Mutating an antibody Fv against a DUF2521 family protein

The target was a DUF2521 family protein from Bacillaceae: MGIVISLEPHRIQKEWKEEKRLLQDLDVREVKATAEKVFTPVFHRFEFPYSFLEEACMDLALEAFLSGGKFSRYVENRALPFTFQLQAGAAAGGIAEELYEFMQCWVEDDPGCYYKEMKEAVDSFIMYWWKRGLETGVRKQSTDFRKR

The starting Fv, with its heavy chain (HC) and light chain (LC) each numbered sequentially, was: VH: QVQLQQSDAELVKPGASVKISCKASGYNFTDLNMHWAKQKPEQGLEWIGYIDPETGRTKYNEKFKGKATLTADKSSSTAYMQLNSLTSEDSAVYFCKRGGLRHWGQGTTLTVSS VL: DIQMTQSPASLSVSVGETVTITCRASENVRYNLAWYQQKQGKSPQLLVYAVSKLKDGVPSRFSGSGSGTQYSLKINSLQSEDFGSYYCQHFLRLPYTFGGGTRLEIK

Backbone model:
Amino acid sequence: MGIVISLEPHRIQKEWKEEKRLLQDLDVREVKATAEKVFTPVFHRFEFPYSFLEEACMDLALEAFLSGGKFSRYVENRALPFTFQLQAGAAAGGIAEELYEFMQCWVEDDPGCYYKEMKEAVDSFIMYWWKRGLETGVRKQSTDFRKR
Amino acid sequence: QVQLQQSDAELVKPGASVKISCKASGYNFTDLNMHWAKQKPEQGLEWIGYIDPETGRTKYNEKFKGKATLTADKSSSTAYMQLNSLTSEDSAVYFCKRGGLRHWGQGTTLTVSS
Amino acid sequence: DIQMTQSPASLSVSVGETVTITCRASENVRYNLAWYQQKQGKSPQLLVYAVSKLKDGVPSRFSGSGSGTQYSLKINSLQSEDFGSYYCQHFLRLPYTFGGGTRLEIK
């Protein structure tokens, strides 16, 4: 792990506290294992102990998890309303695009036959962690509601 | 052997538009995004934006919204950048660059002269 | 926008010297940093990506390093073919800005 997540410490103390609560349920070992499982078949040179690919995957999974968790406040009857589904798709898609752009560099070191598989792997990996964040946020929201 | 062949240098008058092409070969054109960059003489590089040739989706540096329009033609494996309302500030070398950072076109010099 | 500040802007050095070029980002860009070399009249060419990973075929006298907001490209035992301009670029989030460049000239 060694990459510091860029947060806005000056924004809103409330948002920082919410992110901290969400992160309590995130197991970085699981994120690392998931990344290895998803991406090892795609890249010949993917080696987690020495690879910035692993760090990129970890960081963007974390970002996806937090992004999904932030959308939990809009969940009604266990689903996002349609108007927030578009925003959610854009948020998750942006994170996936960042990882996709980064990984294109690594595809050039490993000739060409994996582009489609790479894009599919990136999309599924980011969506998985985004959904995990959403689910975690909903659970914590339900707990907070009961205490009121 | 990936090649990105850009169109020839252009000399144009202020207020005109120009369309610079970037023909790709040696890979499947729709697999990777196509980026564009600007380099003014004796100045650094500026990232303009990219296009996903499969979907036509674009992203732009805010500085270039309204100035640059990126398109792609799958049938000819060619990406295009149109520059509008040209001024002397648009005089530069423009590069296309395939996703993955390694492959650049040879550059197209644009001179806007009054 | 993430600003990339590159130094020095130019440098006169002799063959055989060791050179360090630095790039400071306005925020932590993590692993999302590349270095390019540009010979006069040519397009930029990738040297280093992911901060420290050399592109295949780049001589081992080049090395990249850094973390947080500070990144460096080091050239050991400079060769005559190493003169030209060098740029960093980040890929953390749009727009993918470049550093201002460093021109290496023969002393």

All structures and binding outcomes below came from computation, and none was measured.

The first variant combined N to V at HC position 33, G to L at HC position 99 and Y to G at LC position 49. The predicted effect was much weaker binding than that of the starting design, which remained the template. HC N33 had hydrogen-bonded to target E101, HC G99 had grazed target Q104 and E108, and LC Y49 had lain against target W106 while hydrogen-bonding to D109. The variant could not be placed reliably on the target, so lost polar groups and added bulk were both possible causes.

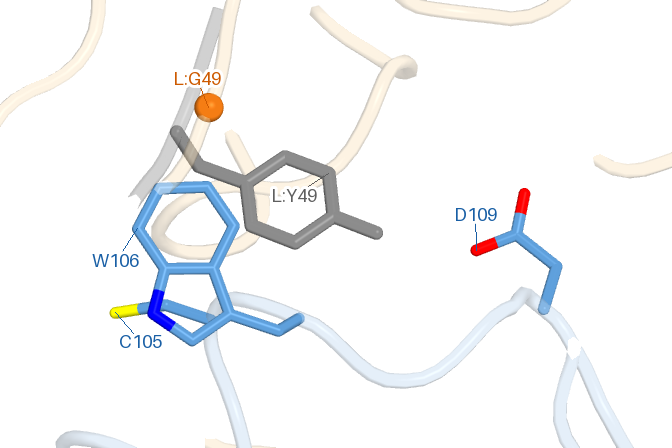
Y to G at LC position 49 near target C105, W106 and D109, with the old side chain in gray, the new in orange and the target's residues in blue. Throughout, dashed lines are the polar contacts of just the one model drawn; the description keeps to bonds found in a majority of the models.

Changing D to S at HC position 31, Y to S at HC position 50 and G to A at HC position 100 rendered the Fv far less potent in predicted binding. In the template, HC D31 rested against target Y115 and made a backbone hydrogen bond to target Y100, HC Y50 covered target E97 and E101, and HC G100 brushed target Q104, C105 and E108. The variant's binding mode was uncertain, and no one mutation could be blamed.

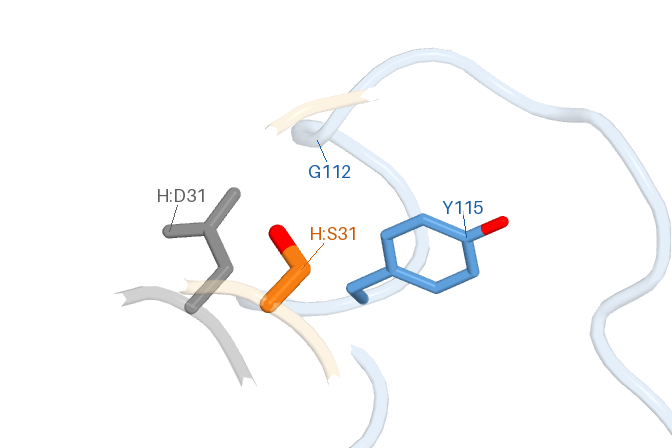
D to S at HC position 31, shown with target G112 and Y115.

D to Q at HC position 52 with R to Q at HC position 102 produced tighter predicted binding than the template. In CDR-H2, position 52 exchanged a salt bridge with target K119 for packing against target E97. In CDR-H3, R102 had formed salt bridges with target E108 and D109 and a hydrogen bond to the backbone of C105, whereas Q102 had no lasting contact. Meanwhile, LC A50 and K53 settled against target Y50. A small shift in fit may have outweighed the lost charge pairs, though neither mutation was tested alone. This variant became the template.

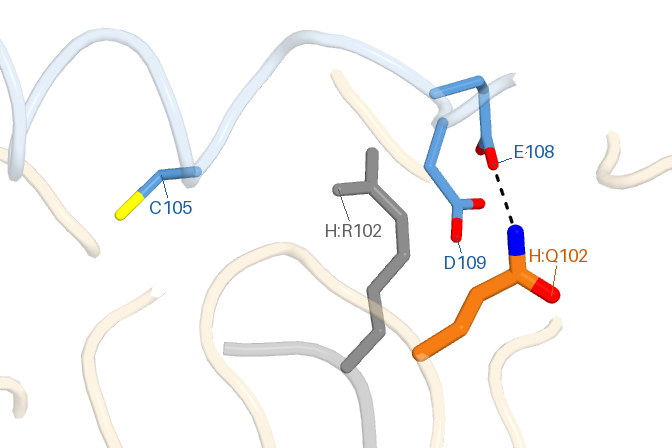
R to Q at HC position 102, shown with target C105, E108 and D109.

Next came N to L at HC position 33, and the result was modelled as a much looser binder than the template. Leucine kept the backbone hydrogen bond to target Q104 and lay against Q104 and E101, but it could not replace asparagine's hydrogen bond to E101. HC H35 also lost its bond to E101, although HC Y50 gained one. Crowding a carboxylate with hydrocarbon while removing its polar partners is costly, which probably explained the drop.

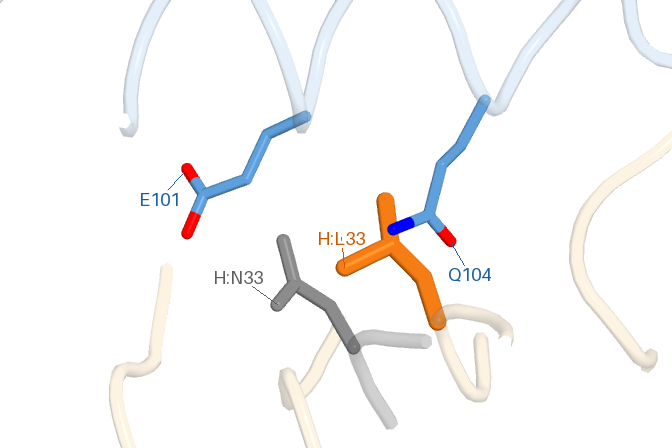
N to L at HC position 33, shown with target E101 and Q104.

The computed effect of E to D at HC position 54 was that binding became neither stronger nor weaker. The glutamate had no persistent target contact, while the shorter aspartate formed a salt bridge with target K119. Elsewhere, LC R30 lost its salt bridge with target E55, so the changes may have cancelled. The template was kept.

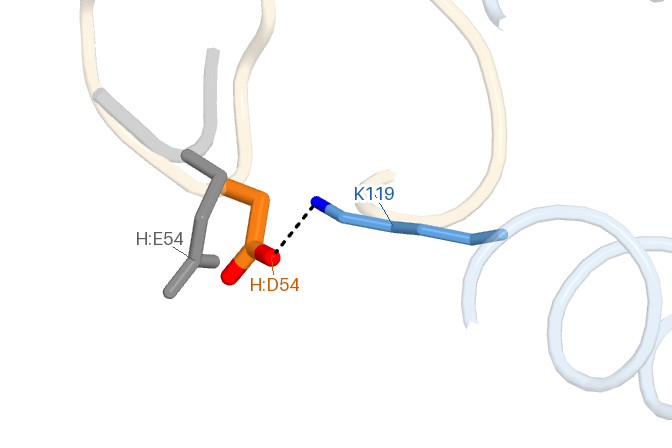
E to D at HC position 54, shown with target K119.

Combining D to H at HC position 31, Y to K at HC position 50 and R to V at LC position 30 made the Fv a less potent binder in the model. HC H31 preserved the contacts with target Y100 and Y115, and HC K50 replaced ring packing against target E101 with a salt bridge. LC V30 gave up the salt bridge to target E55 and only skimmed the surface. HC N33 also lost its backbone bond to target Q104, LC Y96 left target C105, and LC D56 came near the like-charged target E108. The new salt bridge apparently could not make up for all this.

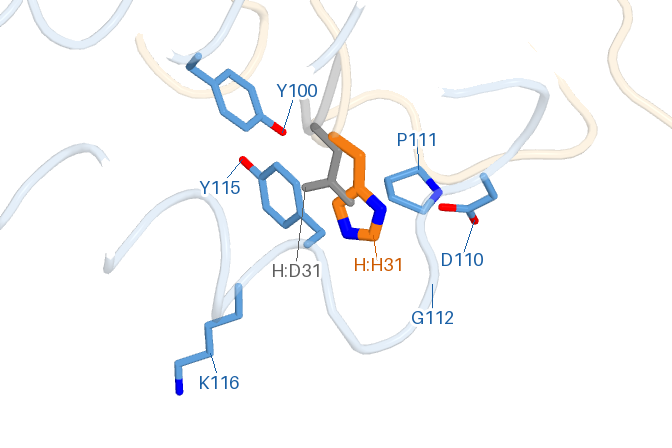
D to H at HC position 31, shown with target Y100, G112, Y115 and their neighbors.

R to Y at HC position 57, A to T at LC position 50 and L to F at LC position 92 together gave predicted binding equivalent to the template's. HC R57 had made a salt bridge with target E97 and a hydrogen bond to the backbone of G93, while tyrosine lay over G94 and E97. LC T50 stayed against target Y50 and W106, but both it and LC Y31 lost contact with target F52. LC position 92 hardly reached target F102 with either side chain. None of these mutations was carried forward from this variant.

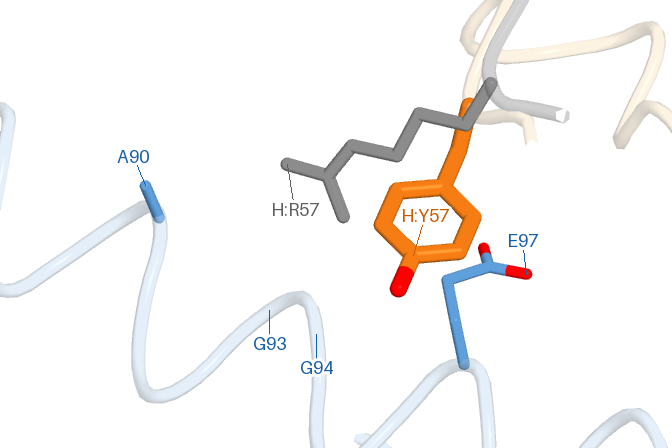
R to Y at HC position 57, shown with target A90, G93, G94 and E97.

The next variant carried D to F at HC position 31 and L to S at HC position 32, and it was predicted to be a far looser binder. No dependable complex emerged. HC D31 had contacted target Y100 and Y115, and HC L32 had nestled against target Q104 and Y115. A small polar serine would plausibly have left that space unfilled, but its effect could not be separated from the phenylalanine's.

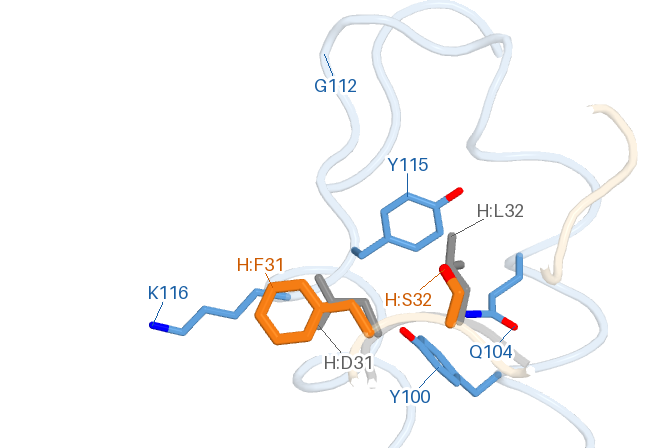
D to F at HC position 31 and L to S at HC position 32, shown with target Y100, Q104, G112, Y115 and K116.

On its own, R to Y at HC position 57 was expected to leave binding about unchanged. The salt bridge to target E97 and the hydrogen bond to G93 disappeared, while packing against E97 remained. This suggested that covering the glutamate mattered more here than pairing with its charge. The template retained arginine.

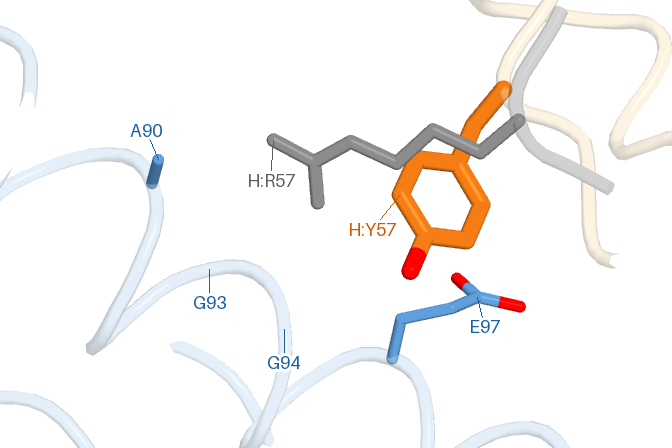
R to Y at HC position 57, shown with target A90, G93, G94 and E97.

Q to D at HC position 52, R to Y at HC position 57 and S to N at LC position 52 rendered the Fv more potent in predicted binding. The restored HC D52 regained its salt bridge with target K119, despite sitting close to the negative charge of target E97. HC Y57 lay across target G94 and E97 in place of arginine's polar contacts, and HC T55 gained a hydrogen bond to E97. LC position 52 had no stable contact before or after. Since tyrosine alone had been neutral, the gain probably required one or both of the other mutations. All three entered the template.

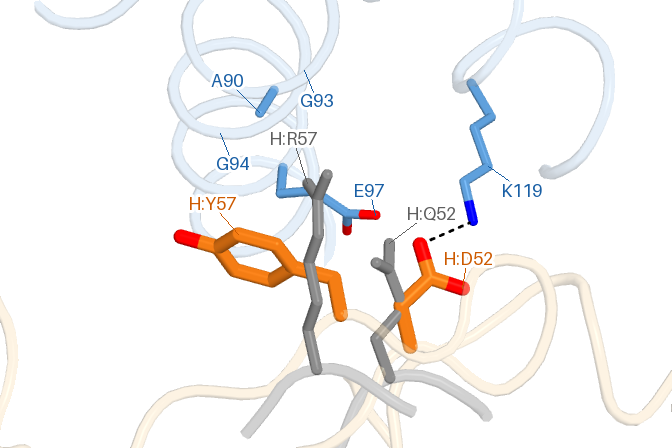
R to Y at HC position 57 and Q to D at HC position 52, shown with target A90, G93, G94, E97 and K119.

Compared with this new template, D to Y at HC position 31 plus D to N at HC position 52 produced equivalent computed binding. HC Y31 kept the backbone bond to target Y100 and spread from Y115 onto P111 and G112. HC N52 turned the charge repulsion with target E97 into a hydrogen bond but gave up the K119 salt bridge. Nearby contacts reshuffled too: HC K59 paired with target E98, HC L32 moved from target Y115 to P111, and LC N32 lost a hydrogen bond to target W106. Gains and losses seemed to balance, and the template stood.

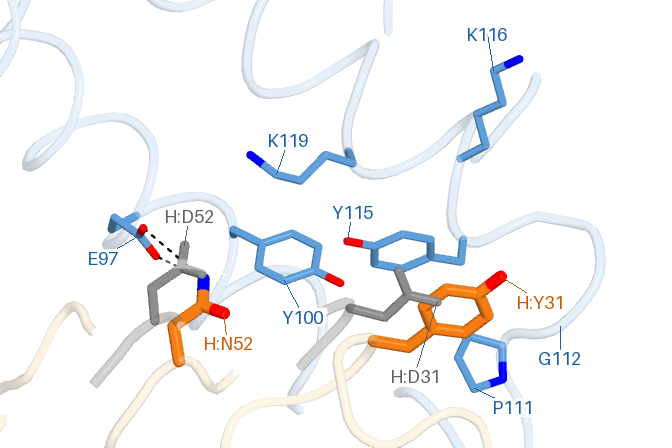
D to Y at HC position 31 and D to N at HC position 52, shown with target E97, Y100, P111, G112, Y115, K116 and K119.

N to T at LC position 32 was then evaluated, and the result was predicted to be a tighter binder than the template. This CDR-L1 asparagine had sat against target F52, F102 and W106, hydrogen-bonding to W106. Threonine kept only the packing with F52 and W106, so the contacts alone did not explain the gain. Its compact, methyl-bearing side chain may have suited the aromatic patch better than a polar amide. The mutation joined the template.

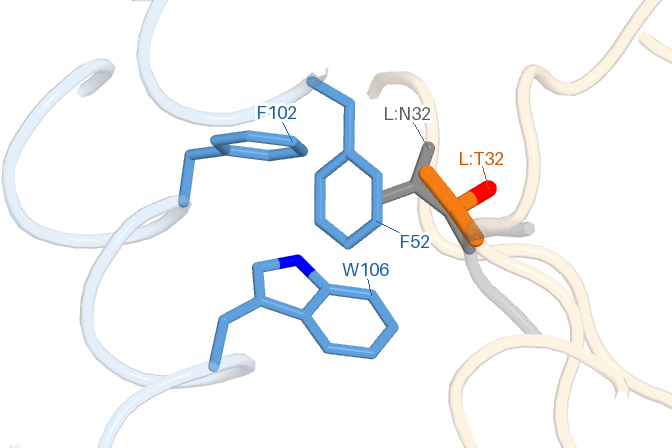
N to T at LC position 32, shown with target F52, F102 and W106.

The predicted effect of Y to R at HC position 50 was weaker binding. Tyrosine had rested against target E101, and arginine formed salt bridges with both E97 and E101. However, HC T55 lost its hydrogen bond to E97, and HC Y57 lifted off target G94. As with the earlier lysine variant, matching the target's charge did not help, perhaps because a long, flexible cation was costly to bury and disturbed its neighbors.

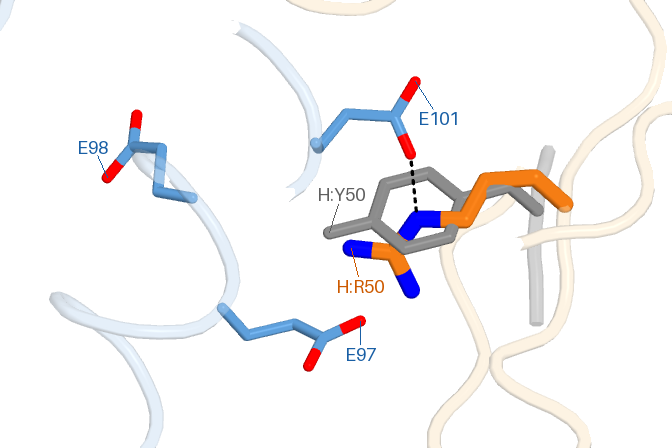
Y to R at HC position 50, shown with target E97, E98 and E101.

Y to R at LC position 31 with R to Y at LC position 93 left the Fv neither more nor less potent in predicted binding. Tyrosine at position 31 had leaned on target F52, which arginine scarcely reached, and position 93 had no consistent contact in either form. That ring contact therefore appeared dispensable. Neither mutation was kept.

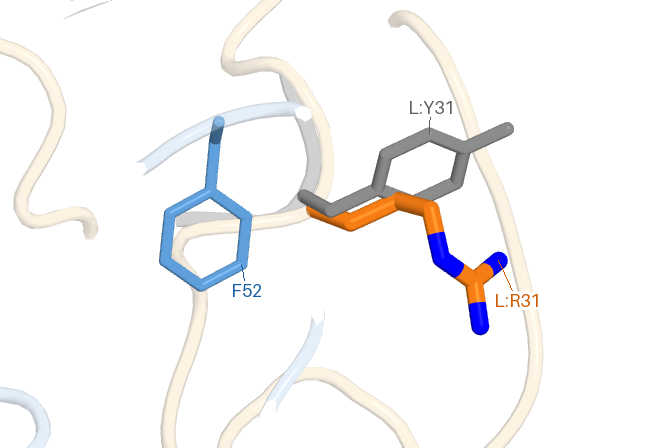
Y to R at LC position 31, shown with target F52.

E to D at HC position 54, paired with R to Y at LC position 93, yielded modelled binding equivalent to the template's. By now HC E54 both lay against target K119 and formed a salt bridge with it, and aspartate kept just the salt bridge. LC Y93 glanced off target G2, and HC K59 gained a salt bridge with target E98. Either acid seemed adequate at position 54, and the template was unchanged.

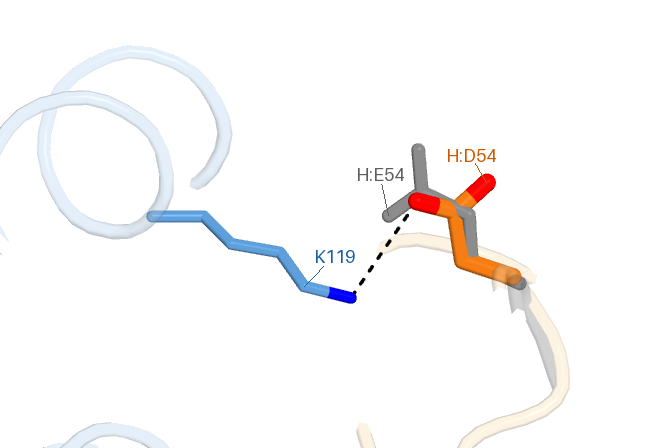
E to D at HC position 54, shown with target K119.

A variant with Y to H at HC position 50 and H to D at HC position 103 was predicted to bind far more loosely than the template, and its position on the target could not be established. HC Y50 had sat against target E101, and HC H103 had lightly touched target D109. The smaller ring may have fitted poorly, or the new acid may have repelled D109.

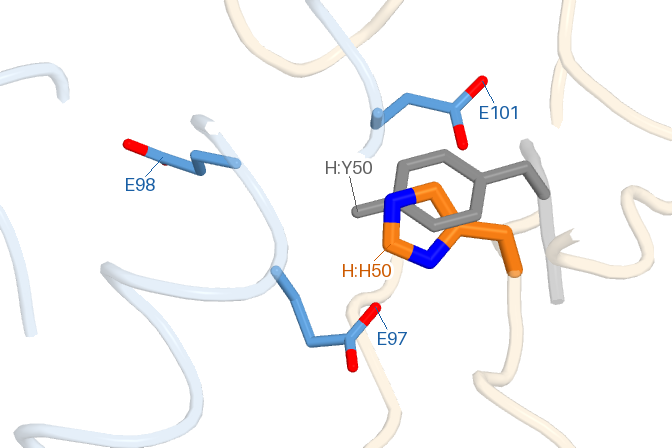
Y to H at HC position 50, shown with target E97, E98 and E101.

The best design overall was the template that emerged from N to T at LC position 32. It also carried HC Y57, HC Q102 and LC N52, with HC position 52 back at its original aspartate. It was predicted to bind far better than the starting Fv, through a confidently modelled interface.

Its sequence was: VH: QVQLQQSDAELVKPGASVKISCKASGYNFTDLNMHWAKQKPEQGLEWIGYIDPETGYTKYNEKFKGKATLTADKSSSTAYMQLNSLTSEDSAVYFCKRGGLQHWGQGTTLTVSS VL: DIQMTQSPASLSVSVGETVTITCRASENVRYTLAWYQQKQGKSPQLLVYAVNKLKDGVPSRFSGSGSGTQYSLKINSLQSEDFGSYYCQHFLRLPYTFGGGTRLEIK

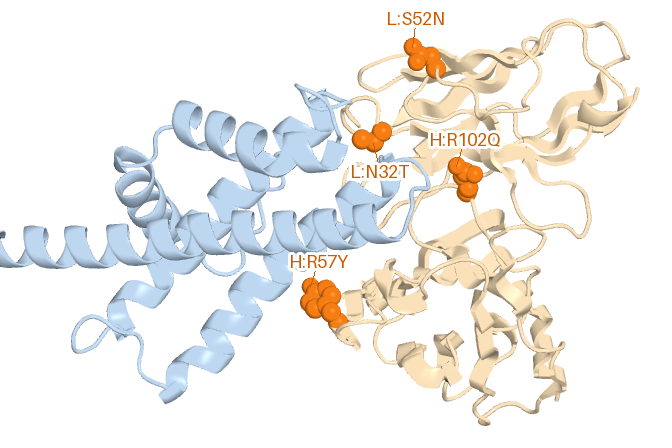
The whole final complex, with the target in pale blue, the Fv in pale orange and the side chains that differ from the start as orange spheres.

The predictions favored surrounding target E101 with neutral hydrogen-bonding side chains, here HC N33, HC H35 and LC Y96, with the HC Y50 ring alongside. They favored hydrophobic cover for target C105 and W106 from HC L101 and LC F91, and a compact threonine at LC position 32 against target F52 and W106. The best design also held HC L32 against target Q104 and Y115, and HC T55 and Y57 at target E97. Its salt bridges joined HC D52 and E54 to target K119, HC R98 to target D109 and LC R30 to target E55, although these were not individually shown to be necessary.

The predictions argued against hydrophobic side chains at HC position 33 and against replacing HC Y50, since every variant that did either lost ground. They also gave no support to adding positive charge simply because the target surface was acidic: a close fit and well-placed hydrogen bonds appeared to matter more than extra salt bridges.